# Side-chain changes in a nanobody designed against YciH

The target was the stress response translation initiation inhibitor YciH from a Thermoproteota archaeon.

Target sequence: MGGEFLNSGSEEDIFSIGEILESLDKEQRKIKIRSEKRKFGKDVTVIEGISEESAPEITKHLKSKLACGGTYKNGRIELQGAHKLAVKQILQSLGYPEENIILVD

Starting nanobody (both chains numbered sequentially): DVQLVESGGGLVQPGGSLRLSCAASESVSIFLYMAWYRQGPGEQRELVAVILNNGRTYYADSVKGRFTISRDNAKNMVYLLMSNLRPEDTAVYYCNRIGNDPWGQGTQVTVSS

Co-folded model of the target and the binder:
């Protein structure tokens, strides 16, 4: 009677955010943030690896937080200005692990 | 900062159902995940259910098949539908979006035998 719930055959099953995120990271590409120069030396920050489902709302959020222009196109978020480090910090505040965010030269 | 407010708890008989709500001040779809935790009397807070921004869900073994996490992006809401409640589900339930956010007040669920 009492032993049936004590026989948790899942005593090795650990359910944690860390394990979920690690499993997800192995299945998905890293988030890459790079700086690019455009005409007349203008800086653009480019972000790749955000899911298509989330990218439009994340673009709006980044533009608001950084008070800059930007768009989502061709699988990329593009922001006016040099924001590489600030974007990394904002993505971490949205739950993205630091190890999954790659700053690219 | 995004604020999260839990509600919908209450007193329920074993086998009953409740739907908990988590209201967010910003779009819930910008966060990589949203989660429900619970803390029973004298216990450590434990993870119950997770929903990722791509819609995938995960559940603790103790609640699989009984609880359903879902979200409504238009209303900035995350839900936990709890069915076939048991006395051991008695706890304060909290929603959270990142591990270092402050915990809210939570919502009490009491399943009386």
């Amino acid at each position: 009677m009492g032993g049936e719930f004590l026989n948790s055959g899942s005593e090795e099953d650990i359910f944690s955010i860390g394990e979920i995120l690690e499993s997800l990271d192995k299945e998905q590409r890293k988030i890459k943030i790079r700086s690019e120069k455009r005409k007349f030396g203008k800086d653009v920050t480019v972000i790749e690896g955000i899911s298509e489902e989330s990218a439009p709302e994340i673009t709006k959020h980044l533009k608001s937080k950084l008070a800059c222009g930007g768009t989502y196109k061709n699988g990329r978020i593009e922001l006016q200005g040099a924001h590489k480090l600030a974007v990394k910090q904002i993505l971490q505040s949205l739950g993205y692990p630091e190890e999954n965010i790659i700053l690219v030269d | 900062d995004v604020q999260l407010v839990e509600s919908g708890g209450g007193l329920v008989q074993p086998g009953g159902s409740l739907r908990l709500s988590c209201a967010a001040s910003e779009s819930v779809s910008i966060f990589l995940y949203m989660a429900w935790y619970r803390q029973g009397p004298g216990e450590q807070r434990e993870l119950v259910a997770v929903i990722l921004n791509n819609g995938r869900t995960y559940y603790a073994d103790s609640v699989k098949g009984r609880f359903t996490i879902s979200r409504d992006n238009a209303k900035n809401m995350v839900y936990l539908l709890m069915s076939n409640l048991r006395p051991e589900d008695t706890a304060v339930y909290y929603c959270n979006r990142i591990g270092n956010d402050p915990w809210g007040q939570g919502t009490q669920v009491t399943v009386s035998s």

All structures and binding effects are model predictions, and experiments might show otherwise.

## 1. Binder Phe31 and Ala35

The first mutant had isoleucine in place of Phe31, which rested on target Leu94, and glycine in place of Ala35, which lacked a steady contact. Here predicted binding fell, and the starting design remained the template. Ile31 only grazed Leu94, suggesting that the ring's reach mattered.

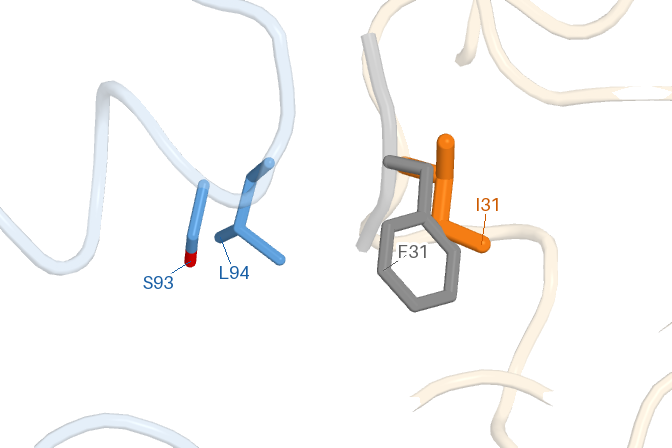
Isoleucine (orange) in place of Phe31 (gray), with target Ser93 and Leu94 (blue). In every panel, a dashed line is a polar contact in that particular model; a bond that most other predictions lack is treated as absent in the text.

## 2. Binder Ser29 and Leu32

In CDR1, asparagine replaced Ser29, which brushed target Ser54 and Glu57, and phenylalanine replaced Leu32, which lay against target Leu21, Gly95 and Tyr96. The predicted effect on binding was favorable, and this mutant became the template. Asn29 hydrogen-bonded to target Glu53 and Ser54, while Phe32 added target Leu24 and Pro97, perhaps filling that nonpolar patch better.

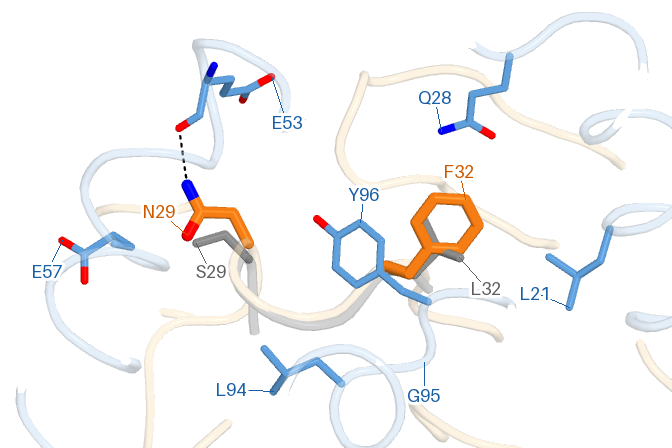
Asn29 and Phe32, with target Leu21, Glu53, Glu57 and Tyr96.

## 3. Binder Asn29

Tyrosine was tried in place of Asn29, which bonded to the target's Glu53 backbone and Ser54 and leaned on its Glu57. Binding was expected to increase, and tyrosine was kept. Tyr29 lay against both glutamates and retained the backbone bond to Ser54. Its broad ring probably outweighed the lost hydrogen bond.

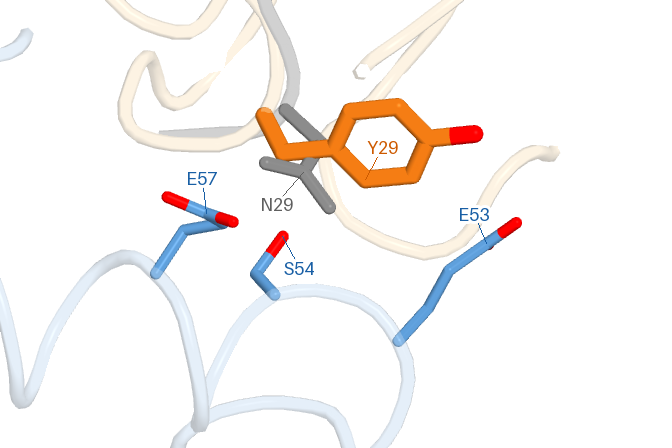
Tyrosine in place of Asn29, with target Glu53, Ser54 and Glu57.

## 4. Binder Phe32, Leu52 and Ile98

Leucine replaced Phe32, which covered target Leu21 and Gly95 to Pro97; isoleucine replaced Leu52, on target Leu24; and leucine replaced Ile98, near target Gly95. Here modelled binding dropped, and the template stood. The binder shifted and Leu32 lost Leu21 and Pro97, a plausible cost, while Ile52 kept Leu24.

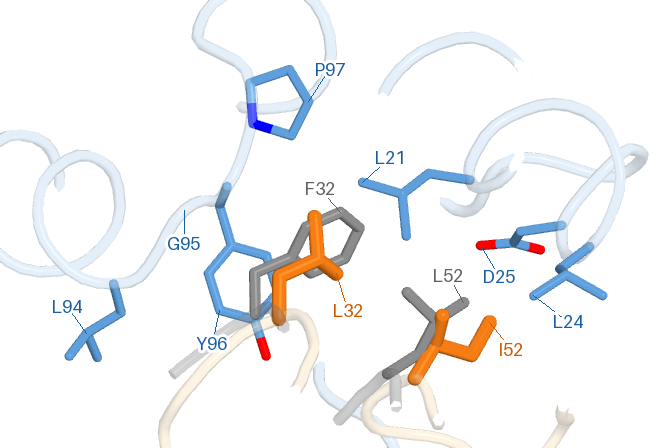
Leu32 and Ile52, with target Leu21, Leu24, Tyr96 and Pro97.

## 5. Binder Phe32, Asn54 and Gly55

Leucine in place of Phe32, on the target's nonpolar patch, came with serine for Asn54 and alanine for Gly55, both skirting target Glu53. The computed effect on binding was strongly detrimental, and none was retained. Leu32 again lost target Leu21 and Pro97. The other contacts changed little, although removing glycine may have strained the CDR2 turn.

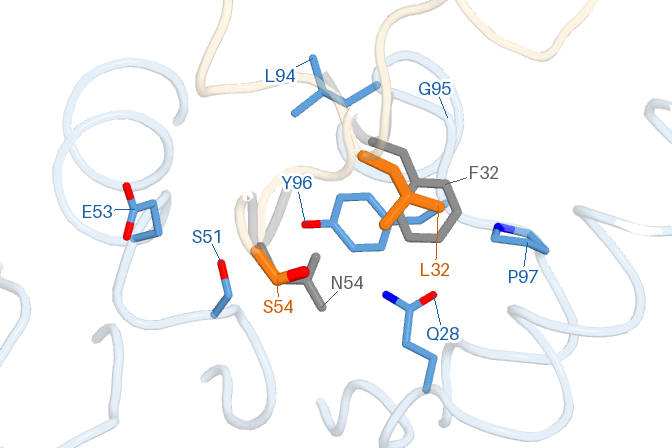
Leu32 and Ser54, with target Ser51, Glu53, Tyr96 and Pro97.

## 6. Binder Tyr33 and Arg97

This mutant had aspartate in place of Tyr33, which touched target Ile17, and proline in place of Arg97, which grazed target Ser93. Binding was expected to decrease sharply, and the template stayed. No reliable pose emerged. A charge beside the target's nonpolar helix face, or a backbone distorted by proline, could have been responsible.

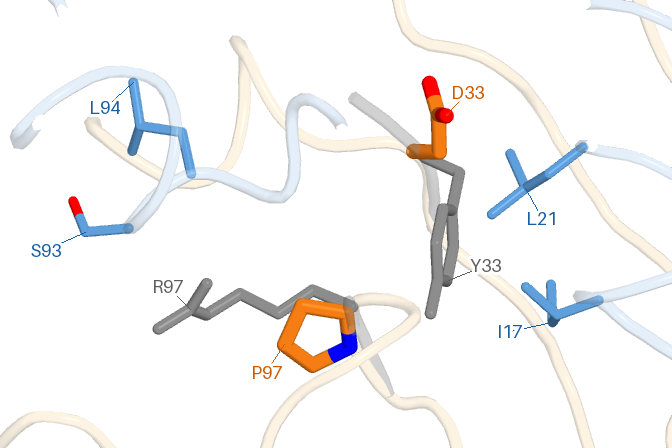
Asp33 and Pro97 laid onto the earlier pose, with target Ile17, Leu21, Ser93 and Leu94.

## 7. Binder Ser27

Isoleucine was placed at Ser27, which sat against target Glu57. Here the change greatly lowered predicted binding and was discarded. The binder could not be positioned with confidence, so the cause was uncertain, but a branched, nonpolar side chain may have fitted poorly beside the glutamate.

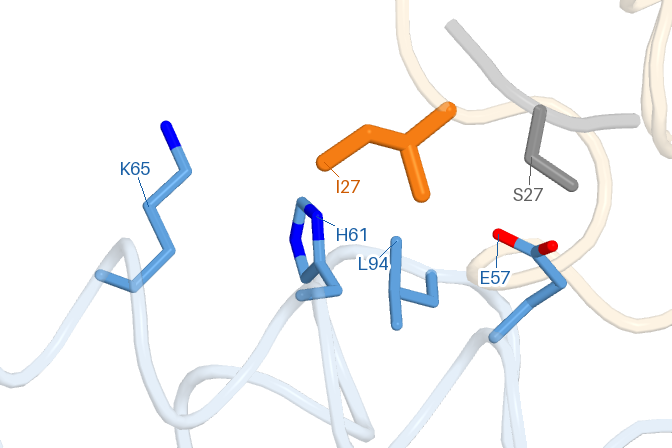
Isoleucine in place of Ser27, laid onto the earlier pose, with target Glu57 and His61.

## 8. Binder Phe32 and Asn100

Leucine in place of Phe32, which reached target Pro97, accompanied glycine in place of Asn100, which had no steady partner. The predicted effect on binding was detrimental, leaving the template unchanged. Leu32 kept target Leu21 but missed Pro97. Every return to leucine had lost that contact, which supported the ring's value without isolating it.

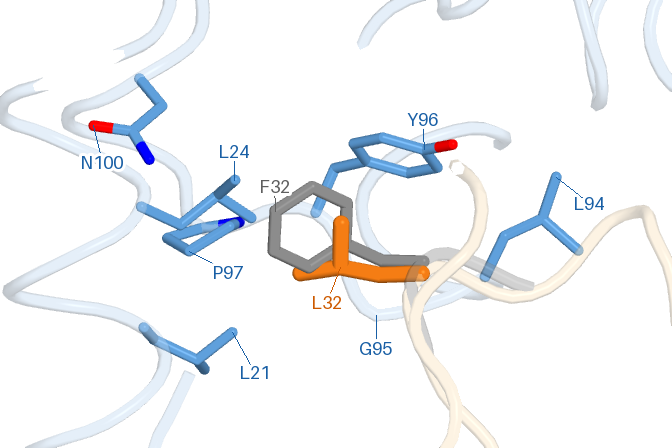
Leucine in place of Phe32, with target Leu21, Leu24, Tyr96 and Pro97.

## 9. Binder Tyr33, Tyr58 and Arg97

Leucine replaced Tyr33, on target Ile17; glycine replaced Tyr58, on target Phe15 and Ile20; and phenylalanine replaced Arg97, near target Ser93. Binding was expected to increase, and all three entered the template. The binder shifted, with Phe97 meeting target Leu94 and binder Leu52 and Arg56 reaching Ile20. Leu33 and Gly58 made only light contact, so removing the tyrosines may have let their neighbors settle closer.

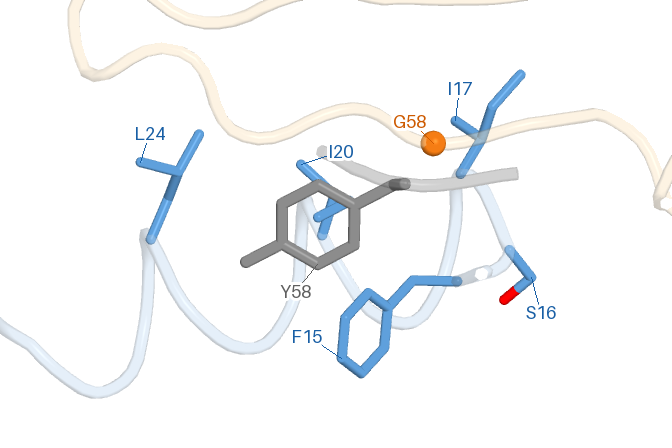
Glycine in place of Tyr58, with target Phe15, Ile17 and Ile20.

## 10. Binder Tyr29 and Asn54

This mutant had lysine in place of Tyr29, which contacted target Ser54 and Glu57, and proline in place of Asn54, near target Ser51 and Glu53. Here computed binding fell steeply, and the template stood. Lys29 contacted both glutamates, but binder Asn53 lost its backbone bonds to target Ser51 and Ser54 and its bond to Tyr96. The adjacent proline possibly distorted CDR2.

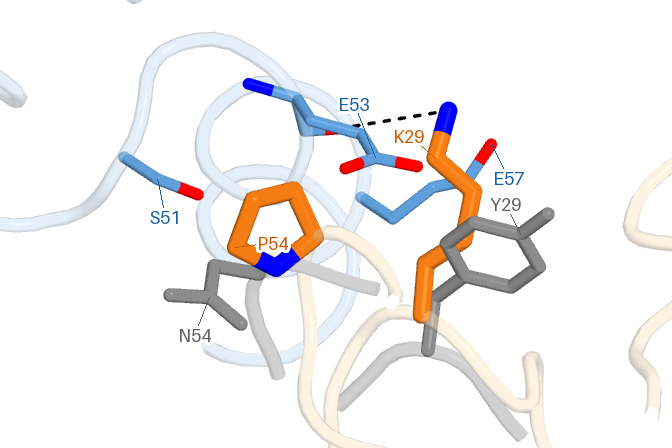
Lys29 and Pro54, with target Ser51, Glu53 and Glu57.

## 11. Binder Phe31 and Ile98

Tyrosine replaced Phe31, on target Leu94, and arginine replaced Ile98, which brushed target Gly95. The modelled effect on binding was unfavorable, and neither was kept. Tyr31 held Leu94 and Arg98 bonded to the target's Ser93 backbone, but binder Ile30 lost its bond to target Tyr96. These contacts did not clearly explain the decline.

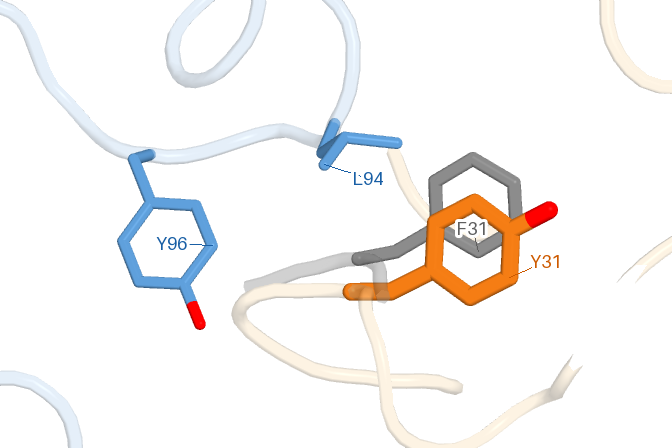
Tyrosine in place of Phe31, with target Leu94 and Tyr96.

## 12. Binder Asn53 and Gly58

Arginine took the place of Asn53, which hydrogen-bonded to target Ser51, Ser54 and Tyr96, and tryptophan that of Gly58, near target Phe15 to Ile17. Binding was expected to decrease greatly, so the template remained. Arg53 traded those bonds for one to target Gln28, and Trp58 met target Ile20. The added bulk probably drove the accompanying shift in pose.

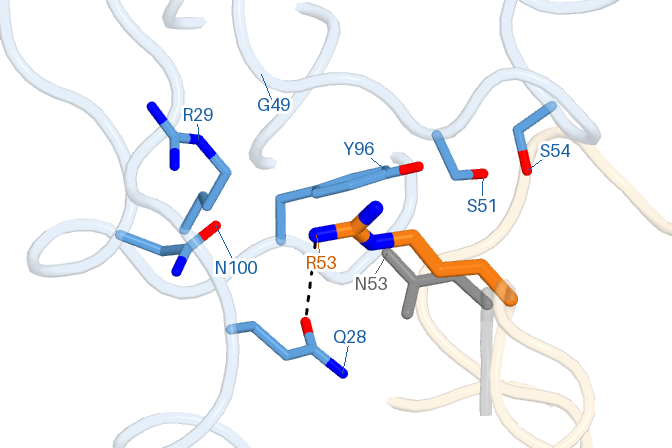
Arginine in place of Asn53, the old binder laid onto the new pose, with target Gln28, Ser51, Ser54 and Tyr96.

## 13. Binder Glu26, Tyr29 and Tyr59

Aspartate replaced Glu26, near target His61; serine replaced Tyr29, on target Ser54 and Glu57; and leucine replaced Tyr59, whose backbone paired with target Phe15 and Ile17. Here predicted binding weakened greatly, and the mutant was dropped. Leu59 preserved the pairing and gained target Ile14, but Ser29 hardly reached its partners and binder Asn73 lost Glu57. Losing Tyr29 seemed the likeliest cause.

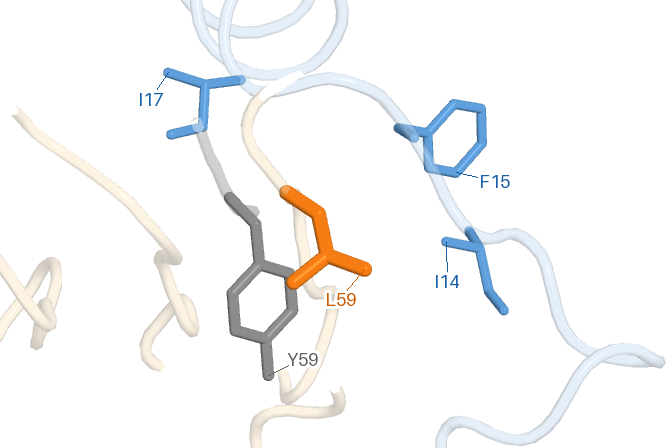
Leucine in place of Tyr59, with target Ile14, Phe15 and Ile17.

## 14. Binder Leu52 and Thr57

Isoleucine was introduced in place of both Leu52, on target Ile20 and Leu24, and Thr57, which skimmed target Phe15 and Ile20. The predicted effect on binding was favorable, giving a new template. Both kept the same partners, while binder Val50 gained Ile20 and binder Glu26 settled on target His61. Packing may have tightened, though neither change could be credited alone, and Ile52 had also featured in the unfavorable fourth mutant.

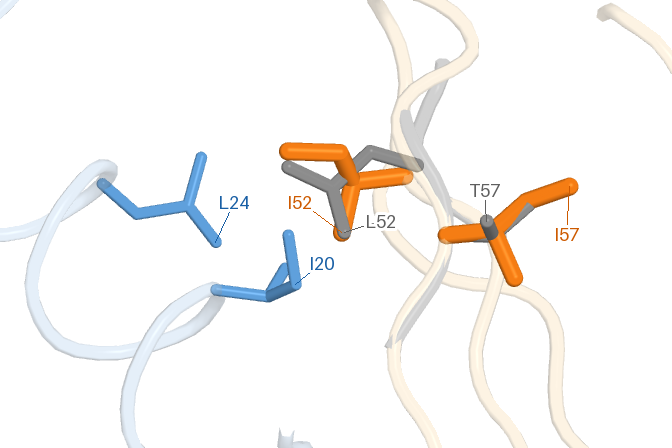
Isoleucines in place of Leu52 and Thr57, with target Ile20 and Leu24.

## 15. Binder Arg56 and Ile57

Lysine replaced Arg56, which lay on target Ile20 and bonded to target Ser23, and glycine replaced Ile57, near target Phe15. Binding was expected to decrease sharply, and the template stayed. Lys56 lost the bond and most of the packing, and binder Arg71 lost its salt bridge to target Glu53. Positive charge alone apparently did not substitute for arginine, although glycine may also have loosened the strand.

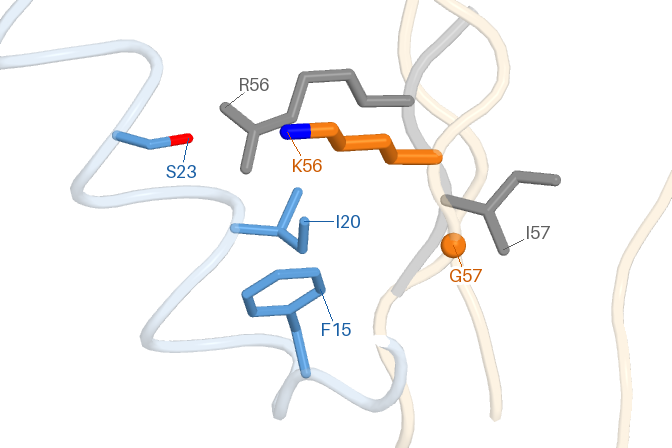
Lys56 and Gly57, with target Phe15, Ile20 and Ser23.

## 16. Binder Tyr29, Phe31 and Leu52's successor, Ile52

Tryptophans replaced Tyr29, on target Glu53, Ser54 and Glu57, and Phe31, on target Leu94, while lysine replaced Ile52, on target Ile20 and Leu24. Here modelled binding dropped steeply, and all were discarded. The tryptophans kept their packing, but Trp29 lost the Ser54 bond and Lys52 lost Leu24. A charge probably suited that nonpolar helix face poorly.

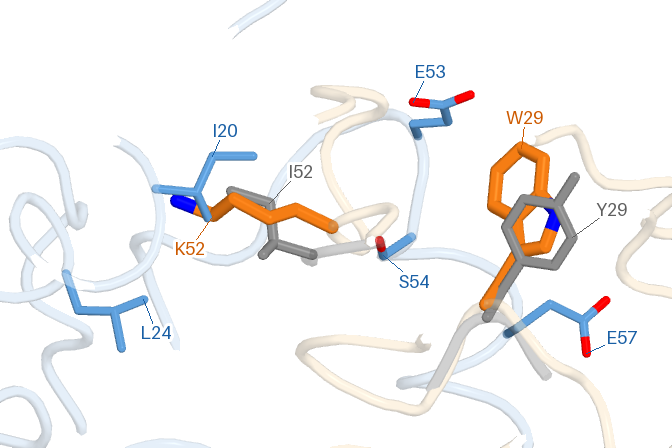
Trp29 and Lys52, with target Ile20, Leu24, Glu53 and Glu57.

## 17. Binder Leu33 and Gly55

This mutant had phenylalanine in place of Leu33, which grazed target Leu21, and serine in place of Gly55, near target Glu53. The computed effect on binding was strongly detrimental, and the template stood. No dependable pose was found. The ring may have crowded the shifted interface, or, as in the fifth mutant, the turn may have needed glycine.

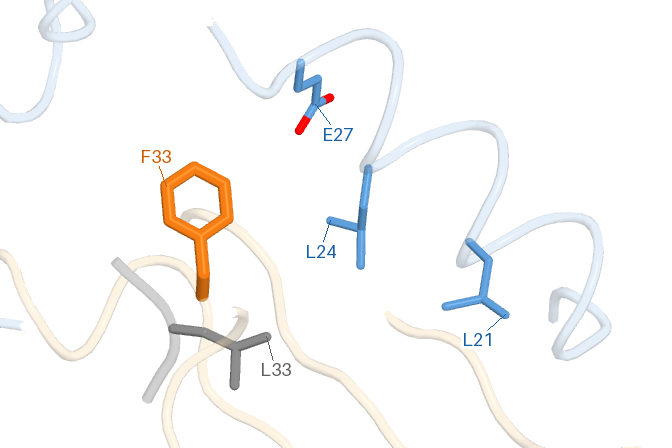
Phenylalanine in place of Leu33, with target Leu21, Leu24 and Glu27.

## 18. Binder Phe97

Arginine was restored in place of Phe97, which rested on target Leu94. Binding was expected to decrease greatly, and phenylalanine was retained. Arg97 bonded to the target's Ser93 backbone but left Leu94. This lone change suggested that nonpolar cover there was worth more than the hydrogen bond.

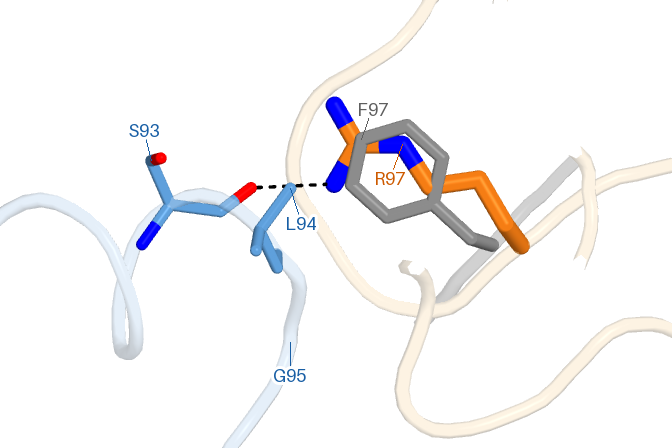
Arginine in place of Phe97, with target Ser93, Leu94 and Gly95.

## What the predictions favored

The fourteenth mutant was the best overall, with a confidently modelled interface and far better predicted binding than the start. It carried Tyr29, Phe32, Leu33, Ile52, Ile57, Gly58 and Phe97.

Final nanobody: DVQLVESGGGLVQPGGSLRLSCAASESVYIFFLMAWYRQGPGEQRELVAVIINNGRIGYADSVKGRFTISRDNAKNMVYLLMSNLRPEDTAVYYCNFIGNDPWGQGTQVTVSS

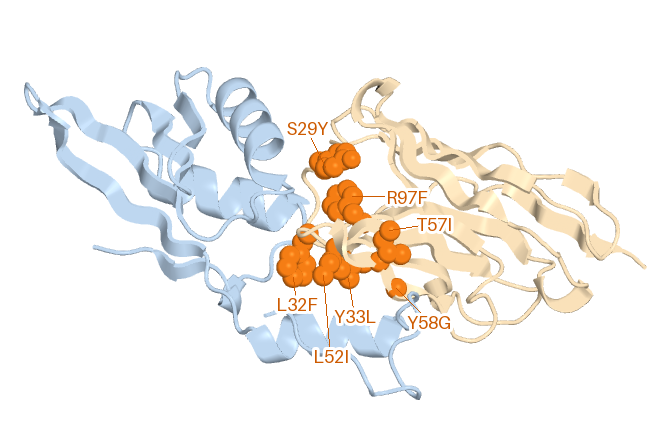
The final complex, with the target pale blue, the binder pale orange and side chains differing from the start as orange spheres.

The predictions favored nonpolar cover of two target surfaces. Target Leu94 to Pro97 took binder Ile30 and phenylalanines at 31, 32 and 97, while target Ile17, Ile20 and Leu24 took aliphatic residues at binder 47, 50 and 52. Around these, binder Tyr29 lay on target Glu53 and Glu57, and binder Asn53, Arg56, Tyr59 and Arg71 supplied polar anchors to target Ser51 and Ser54, Ser23, the Phe15 and Ile17 backbone, and Glu53, respectively.

Single changes argued against isoleucine at binder 27 and arginine at 97. Less certainly, combined changes disfavored charge at binder 33 or 52, renewed bulk at 33 or 58, proline at 54, and loss of Arg56 or Gly55.